Our target was a bacterial protein containing a peptidoglycan binding-like domain.

Its sequence: MTHFDDFAQCDYFSENSAQTLRAIGWLSNAKAFPTGPIDSKTFSKLKELLNAPWQPVVFAGVHNCDLCQFDPPCGHVNLFVPNGSIIFVCPELIVHYIAAHHYRPPHDFLSAVKDCPNTRTMQYKKRLLESGGRTLLPKAG

The binder was an antibody Fv, which began as: VH: EVQLVESGGGLVQPGGSLRLSCAASGYTISTYAVHWVRQAPGKGLEWVGYNHASQGTTNYNEKFKGRFTISSDKSKNTAYLQMNSLRAEDTAVYYCSRRLYFGGLAYWGQGTLVTVSS VL: DIQMTQSPSSLSASVGDRVTITCRASQAIENNLAWYQQKPGKAPKLLIYSASYLDTGVPSRFSGSGSGTDFTLTISSLQPEDFATYYCQESFKMPMTFGQGTKVEIK

Computed backbone of the complex, before any changes:
Amino acid sequence: MTHFDDFAQCDYFSENSAQTLRAIGWLSNAKAFPTGPIDSKTFSKLKELLNAPWQPVVFAGVHNCDLCQFDPPCGHVNLFVPNGSIIFVCPELIVHYIAAHHYRPPHDFLSAVKDCPNTRTMQYKKRLLESGGRTLLPKAG
Amino acid sequence: EVQLVESGGGLVQPGGSLRLSCAASGYTISTYAVHWVRQAPGKGLEWVGYNHASQGTTNYNEKFKGRFTISSDKSKNTAYLQMNSLRAEDTAVYYCSRRLYFGGLAYWGQGTLVTVSS
Amino acid sequence: DIQMTQSPSSLSASVGDRVTITCRASQAIENNLAWYQQKPGKAPKLLIYSASYLDTGVPSRFSGSGSGTDFTLTISSLQPEDFATYYCQESFKMPMTFGQGTKVEIK
């Protein structure tokens, strides 16, 4: 799986969006990561947002967990969480990392998840644009 | 929604063979491992093995290796459990199951009964 | 193989009781432990994964705790629909193994 340190500029999707994006939860078995519990409401919110995440035009690959000893899960999508001036981006696997490997995401990410509108709403899209997300959007008709 | 439906159970004589099917809907079967779990009447649960078609991985409980073969057919969105050289002790309800993306076997079929008897 | 031992094998309880079921692994499995509920004639239903995370739709009266070798499932106030058999299951090492089950019966 492609690895980024938490808060790293994320150029996985394009060079144009890298200045706006900050990677969260792009873990690897070769790198240490913070562990600890997270509150259940935030975890449930994160799962809800990942039920139907908004996706830009495709470059998302399949991500496998390399932390599992057998039967690793795969992720196909990513979640974009607006945070005012930047956008956090996490792989779908983040919920698996939290539950199965005790990953503790940074506080700022968890706060942004709590405040994130439903991804199927205009408020979510407005928050993306306000956070510098224009480079993630196709040139709208 | 995600659904799993087993079929192919029935009465078989010792030494016989049977193929069980696990039809999946609501997702693409090759994207998650399909696990097989069995339960003898009045007994607990026993893991048989899994196949993950996209990863090309098949793993068995050593107890069944050589007699049971787990496979899948992506075009039919179906997993299979081929059972050979069946014995009386193989009598059980056989479930197929898939885990949650974030852990645990959350999706189960209704089970299919295999009875091995003369 | 990892052996999973549940205690008790069965128990009788009344509606409203607090019920505790334990599961001990023969070797450390970290938190790779799930709990299942099964009613007669039905497939198992996932309650808890990774020792303490509730599956979607599972009532909050269910909780799980533990890590390493010793795990606990607790039902804080038993309801009529909770009379069933409960299984723990490790996913740390192949083969994945289940506990022998704990039958919870109405008193």

The site combined loops, including the stretch from Gln69 to Cys74, with helical residues such as Phe43, Lys47, Leu93, Val95 and Ala99. Target residues carry no prefix here, H: and L: mark the antibody's heavy and light chains, and numbering is sequential along each chain. Every structure was a model, and every effect on binding was computed from it rather than measured.

We began with H:Ala33Pro + L:Tyr53Lys, which came out far behind the starting design, our first baseline, in the prediction. The alanine in CDR-H1 had grazed Asp71, and the tyrosine in CDR-L2 had rested against Phe43 and Ala99. The mutant could not be placed reliably on the target, leaving no contacts to explain the loss.

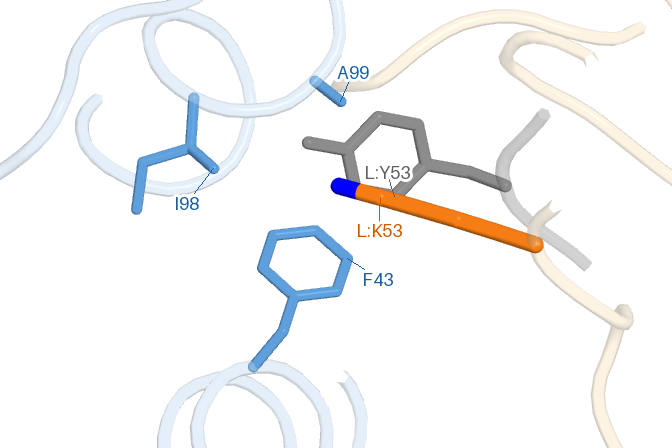
L:Tyr53Lys beside Phe43, Ile98 and Ala99, with the old side chain gray, the new one orange and target residues blue. These views use one predicted model apiece and draw its polar contacts as dashes; the discussion ignores those that don't recur across predictions.

H:Ala33Ser + L:Phe92Tyr came out ahead and became the baseline. Serine's hydroxyl hydrogen-bonded to Asp71, a natural partner for a small donor. In CDR-L3, the phenylalanine had leaned on Gln69, whereas tyrosine only brushed Phe70. H:His35 and H:Trp47 also settled against Phe70, though H:Tyr101 left Pro73 and Cys74. The new bond plausibly helped, but the two replacements shared the credit.

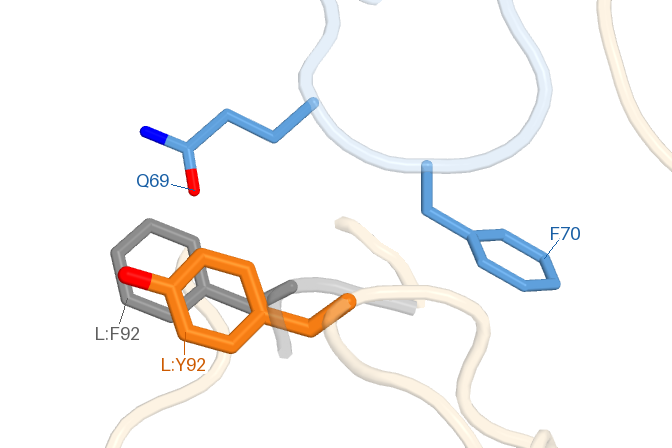
L:Phe92Tyr with Gln69 and Phe70.

With H:Gln55Glu + L:Ser91Met, the prediction fell behind. The glutamine in CDR-H2 had touched Cys74 and hydrogen-bonded to the backbone of Pro72. Glutamate, which cannot donate to a carbonyl, merely skimmed Asn64. Methionine made less contact with Phe70 than serine had, and H:His35 and H:Trp47 lost that ring too. Either change could have been costly.

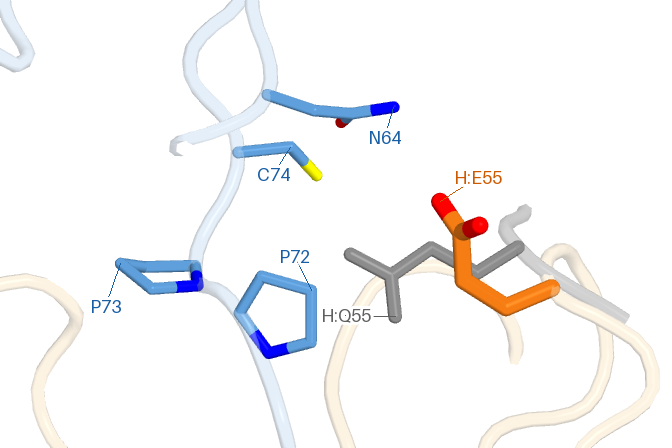
H:Gln55Glu with Asn64, Pro72, Pro73 and Cys74.

H:Phe102Glu + L:Met96Phe came out about level, so the baseline stayed. In CDR-H3, phenylalanine had lain against Lys47, Val95 and His96; glutamate kept Val95 and formed a salt bridge with Lys47. The new light-chain ring added Asp71 to methionine's contact with Phe70, but three heavy-chain residues lost Phe70. Gains and losses may have cancelled.

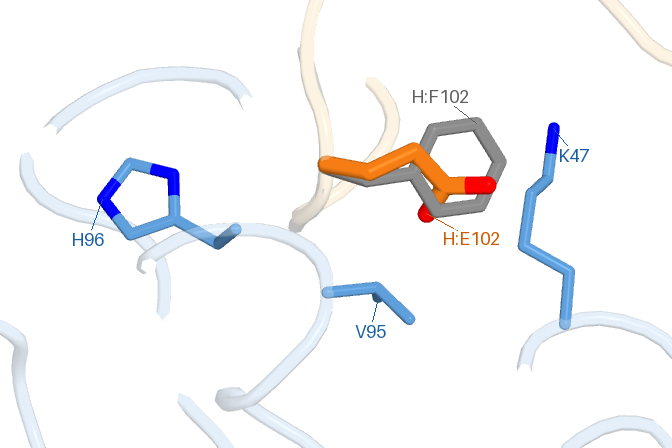
H:Phe102Glu with Lys47, Val95 and His96.

The single replacement H:Tyr101Leu put the design ahead in the prediction and was carried forward. Like tyrosine, leucine nestled against Glu92 and Leu93, with its backbone hydrogen-bonded to His96, but it gave up Val95. The contacts alone did not explain the gain; perhaps a compact aliphatic group fitted this helical surface more comfortably.

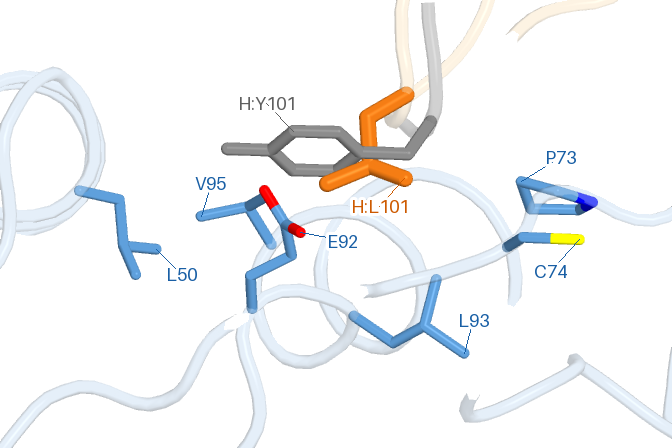
H:Tyr101Leu among Leu50, Pro73, Cys74, Glu92, Leu93 and Val95.

H:Tyr50Phe + L:Tyr53Pro landed far behind. In CDR-H2, phenylalanine covered Phe70 and Asp71 just as tyrosine had. Proline, however, made no lasting contact where tyrosine had met Phe43 and Ala99, and it may have distorted CDR-L2. H:Thr31 also slipped off His76. The proline seemed the likelier cause, though it was not tested alone.

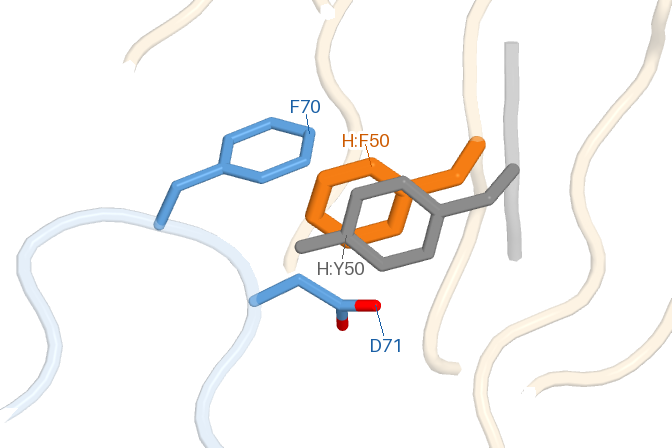
H:Tyr50Phe with Phe70 and Asp71.

H:Leu101Tyr + L:Tyr92Leu trailed the baseline. The restored heavy-chain tyrosine traded Leu93 for Val95, keeping Glu92 and the His96 bond. In the baseline model, L:Tyr92 had come to lie against Gln69 and hydrogen-bond to it; leucine lost both interactions and only grazed Phe70. Undoing the earlier gain probably mattered, and losing Gln69 may have added to the cost.

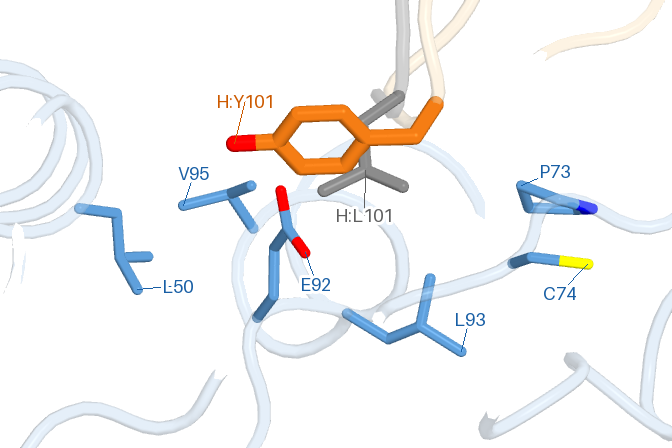
H:Leu101Tyr among Leu50, Pro73, Cys74, Glu92, Leu93 and Val95.

H:Ser33Thr came out behind in the prediction. Threonine kept the hydrogen bond to Asp71 and pressed against that residue as well, but H:Gln55 lost its bond to Pro72. One extra methyl group may have been enough to nudge the target loop.

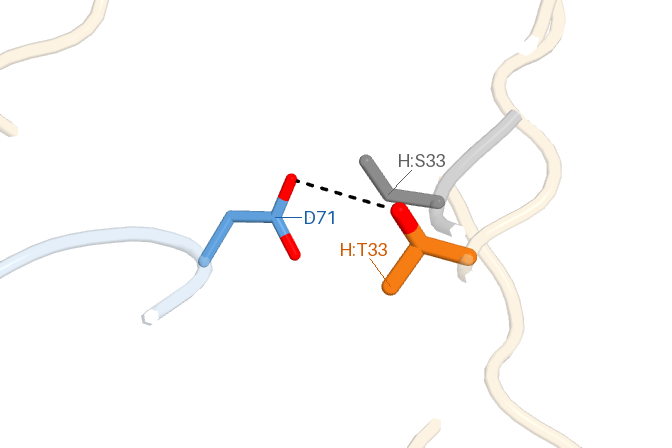
H:Ser33Thr with Asp71.

L:Ser50Gly left the prediction essentially unchanged and was not kept. Serine in CDR-L2 had sat against Ala99, which glycine scarcely reached, while L:Lys93 picked up Gln69. The serine's contact was apparently minor or easily offset.

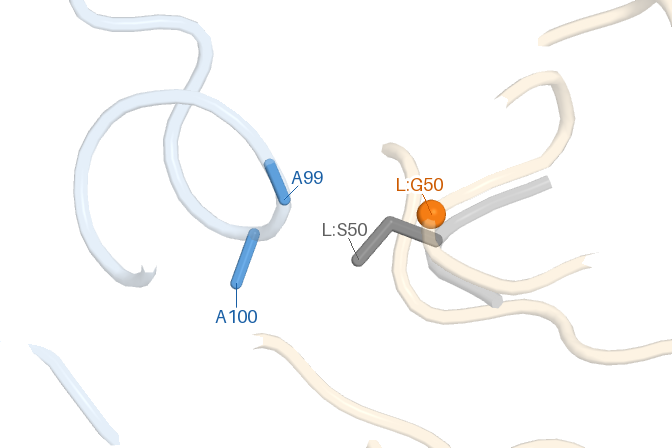
L:Ser50Gly with Ala99 and Ala100.

H:Ser33Tyr dropped far behind. Where serine had bonded to Asp71, there was now no trustworthy model of the complex. Taken with the threonine result, this suggested too little room for a large ring.

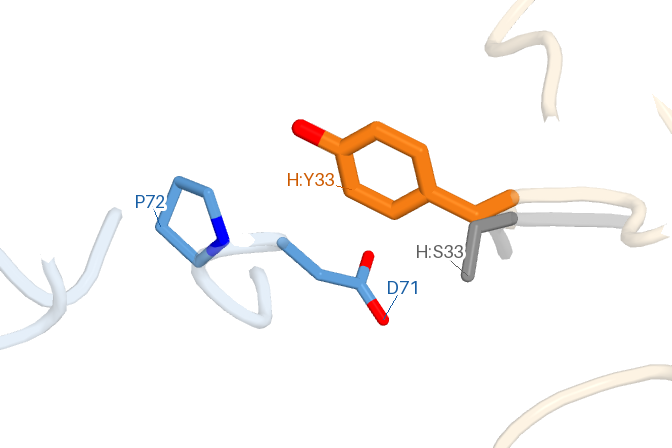
H:Ser33Tyr with Asp71 and Pro72.

For L:Tyr53Arg, the prediction was roughly a tie, and the tyrosine stayed. Arginine lost Ala99 but still lay against Phe43, as its long chain and flat, charged tip can do with a ring. At Gln69, L:Lys93 gained the packing that L:Tyr92 lost. Since a positive charge was tolerated here, the proline at H:33 became the stronger suspect in our first mutant.

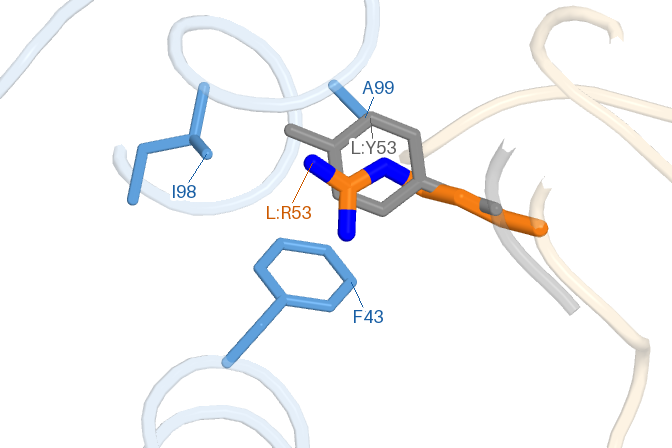
L:Tyr53Arg with Phe43, Ile98 and Ala99.

H:Tyr50Ile + L:Asn31Tyr came out even with the baseline and was set aside. Isoleucine kept Asp71 but not Phe70. In CDR-L1, tyrosine still touched His102 but lacked asparagine's hydrogen bonds to it and to the Ala99 backbone. H:Arg99 gained Pro73, while contacts with His76, Pro72 and Leu93 disappeared. Why these losses cost so little was unclear.

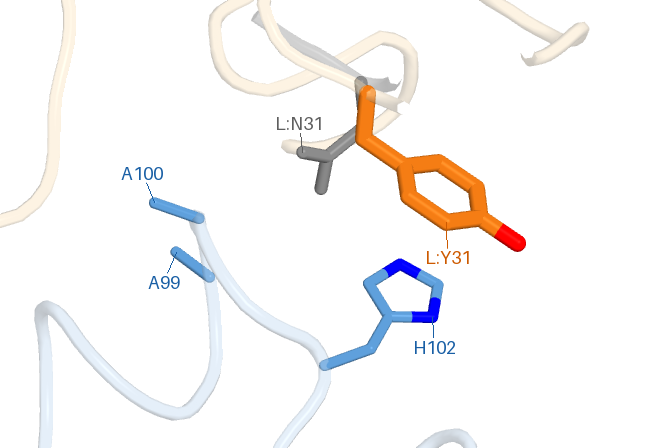
L:Asn31Tyr with Ala99, Ala100 and His102.

H:Tyr50Val finished behind in the prediction. Valine reached Phe70 but not Asp71. Although H:His52 stepped in to bond with Asp71, H:Gln55 lost Pro72 and L:Ser91 lost Phe70. Valine was perhaps too short to support the loop as tyrosine had.

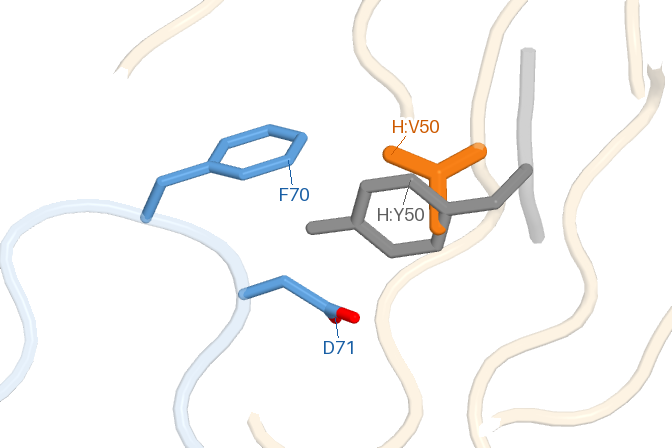
H:Tyr50Val with Phe70 and Asp71.

H:Thr31Arg + H:Phe102Pro came out ahead and became the baseline. Arginine in CDR-H1 rested on His76, as threonine had, and proline kept phenylalanine's contact with Val95 while giving up Lys47. Nearby, H:His52 gained Cys74 and H:Arg99 gained Pro73. Proline may have steadied CDR-H3 in a useful shape, but the two effects could not be separated.

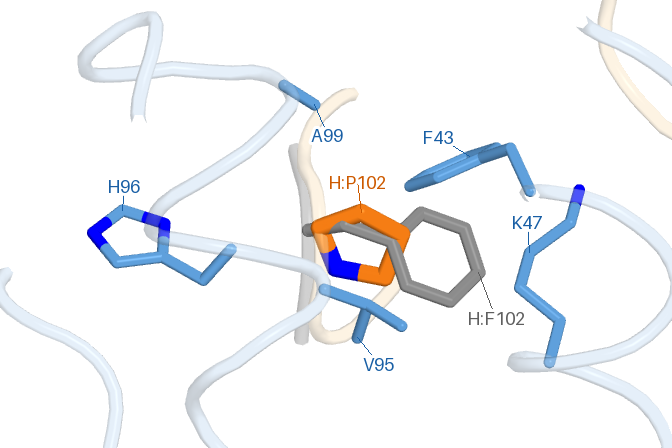
H:Phe102Pro with Phe43, Lys47, Val95, His96 and Ala99.

That mutant was the best overall, far ahead of the start in the prediction and with a confidently modelled interface. It carried H:Thr31Arg + H:Ser33's replacement of alanine (H:Ala33Ser) + H:Tyr101Leu + H:Phe102Pro + L:Phe92Tyr.

Its sequence: VH: EVQLVESGGGLVQPGGSLRLSCAASGYTISRYSVHWVRQAPGKGLEWVGYNHASQGTTNYNEKFKGRFTISSDKSKNTAYLQMNSLRAEDTAVYYCSRRLLPGGLAYWGQGTLVTVSS VL: DIQMTQSPSSLSASVGDRVTITCRASQAIENNLAWYQQKPGKAPKLLIYSASYLDTGVPSRFSGSGSGTDFTLTISSLQPEDFATYYCQESYKMPMTFGQGTKVEIK

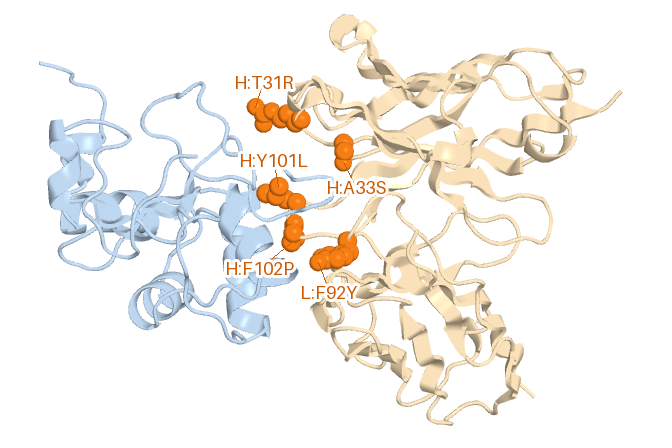
The whole final complex, with the target pale blue, the binder pale orange and side chains that differ from the start as orange spheres.

So what did this target want? The predictions favored a close grip on Phe70 and Asp71. The aspartate took hydrogen bonds from H:His35 and a small serine at H:33, plus a salt bridge from H:Arg99. The phenylalanine was surrounded by largely aromatic and nonpolar groups, including H:Trp47, H:Tyr50, L:Met94 and L:Met96. On either side, the favored design offered hydrogen bonds from H:Gln55 to Pro72 and from L:Tyr92 to Gln69.

Against the helices, the predictions favored compact nonpolar residues: leucine at H:101 and, in company with H:Arg31, proline at H:102. Phe43 accepted either tyrosine or arginine at L:53. They argued against anything bulkier than serine at H:33 and against valine at H:50. Proline at H:33 or L:53 and glutamate at H:55 also deserved caution, though each was seen only alongside another replacement.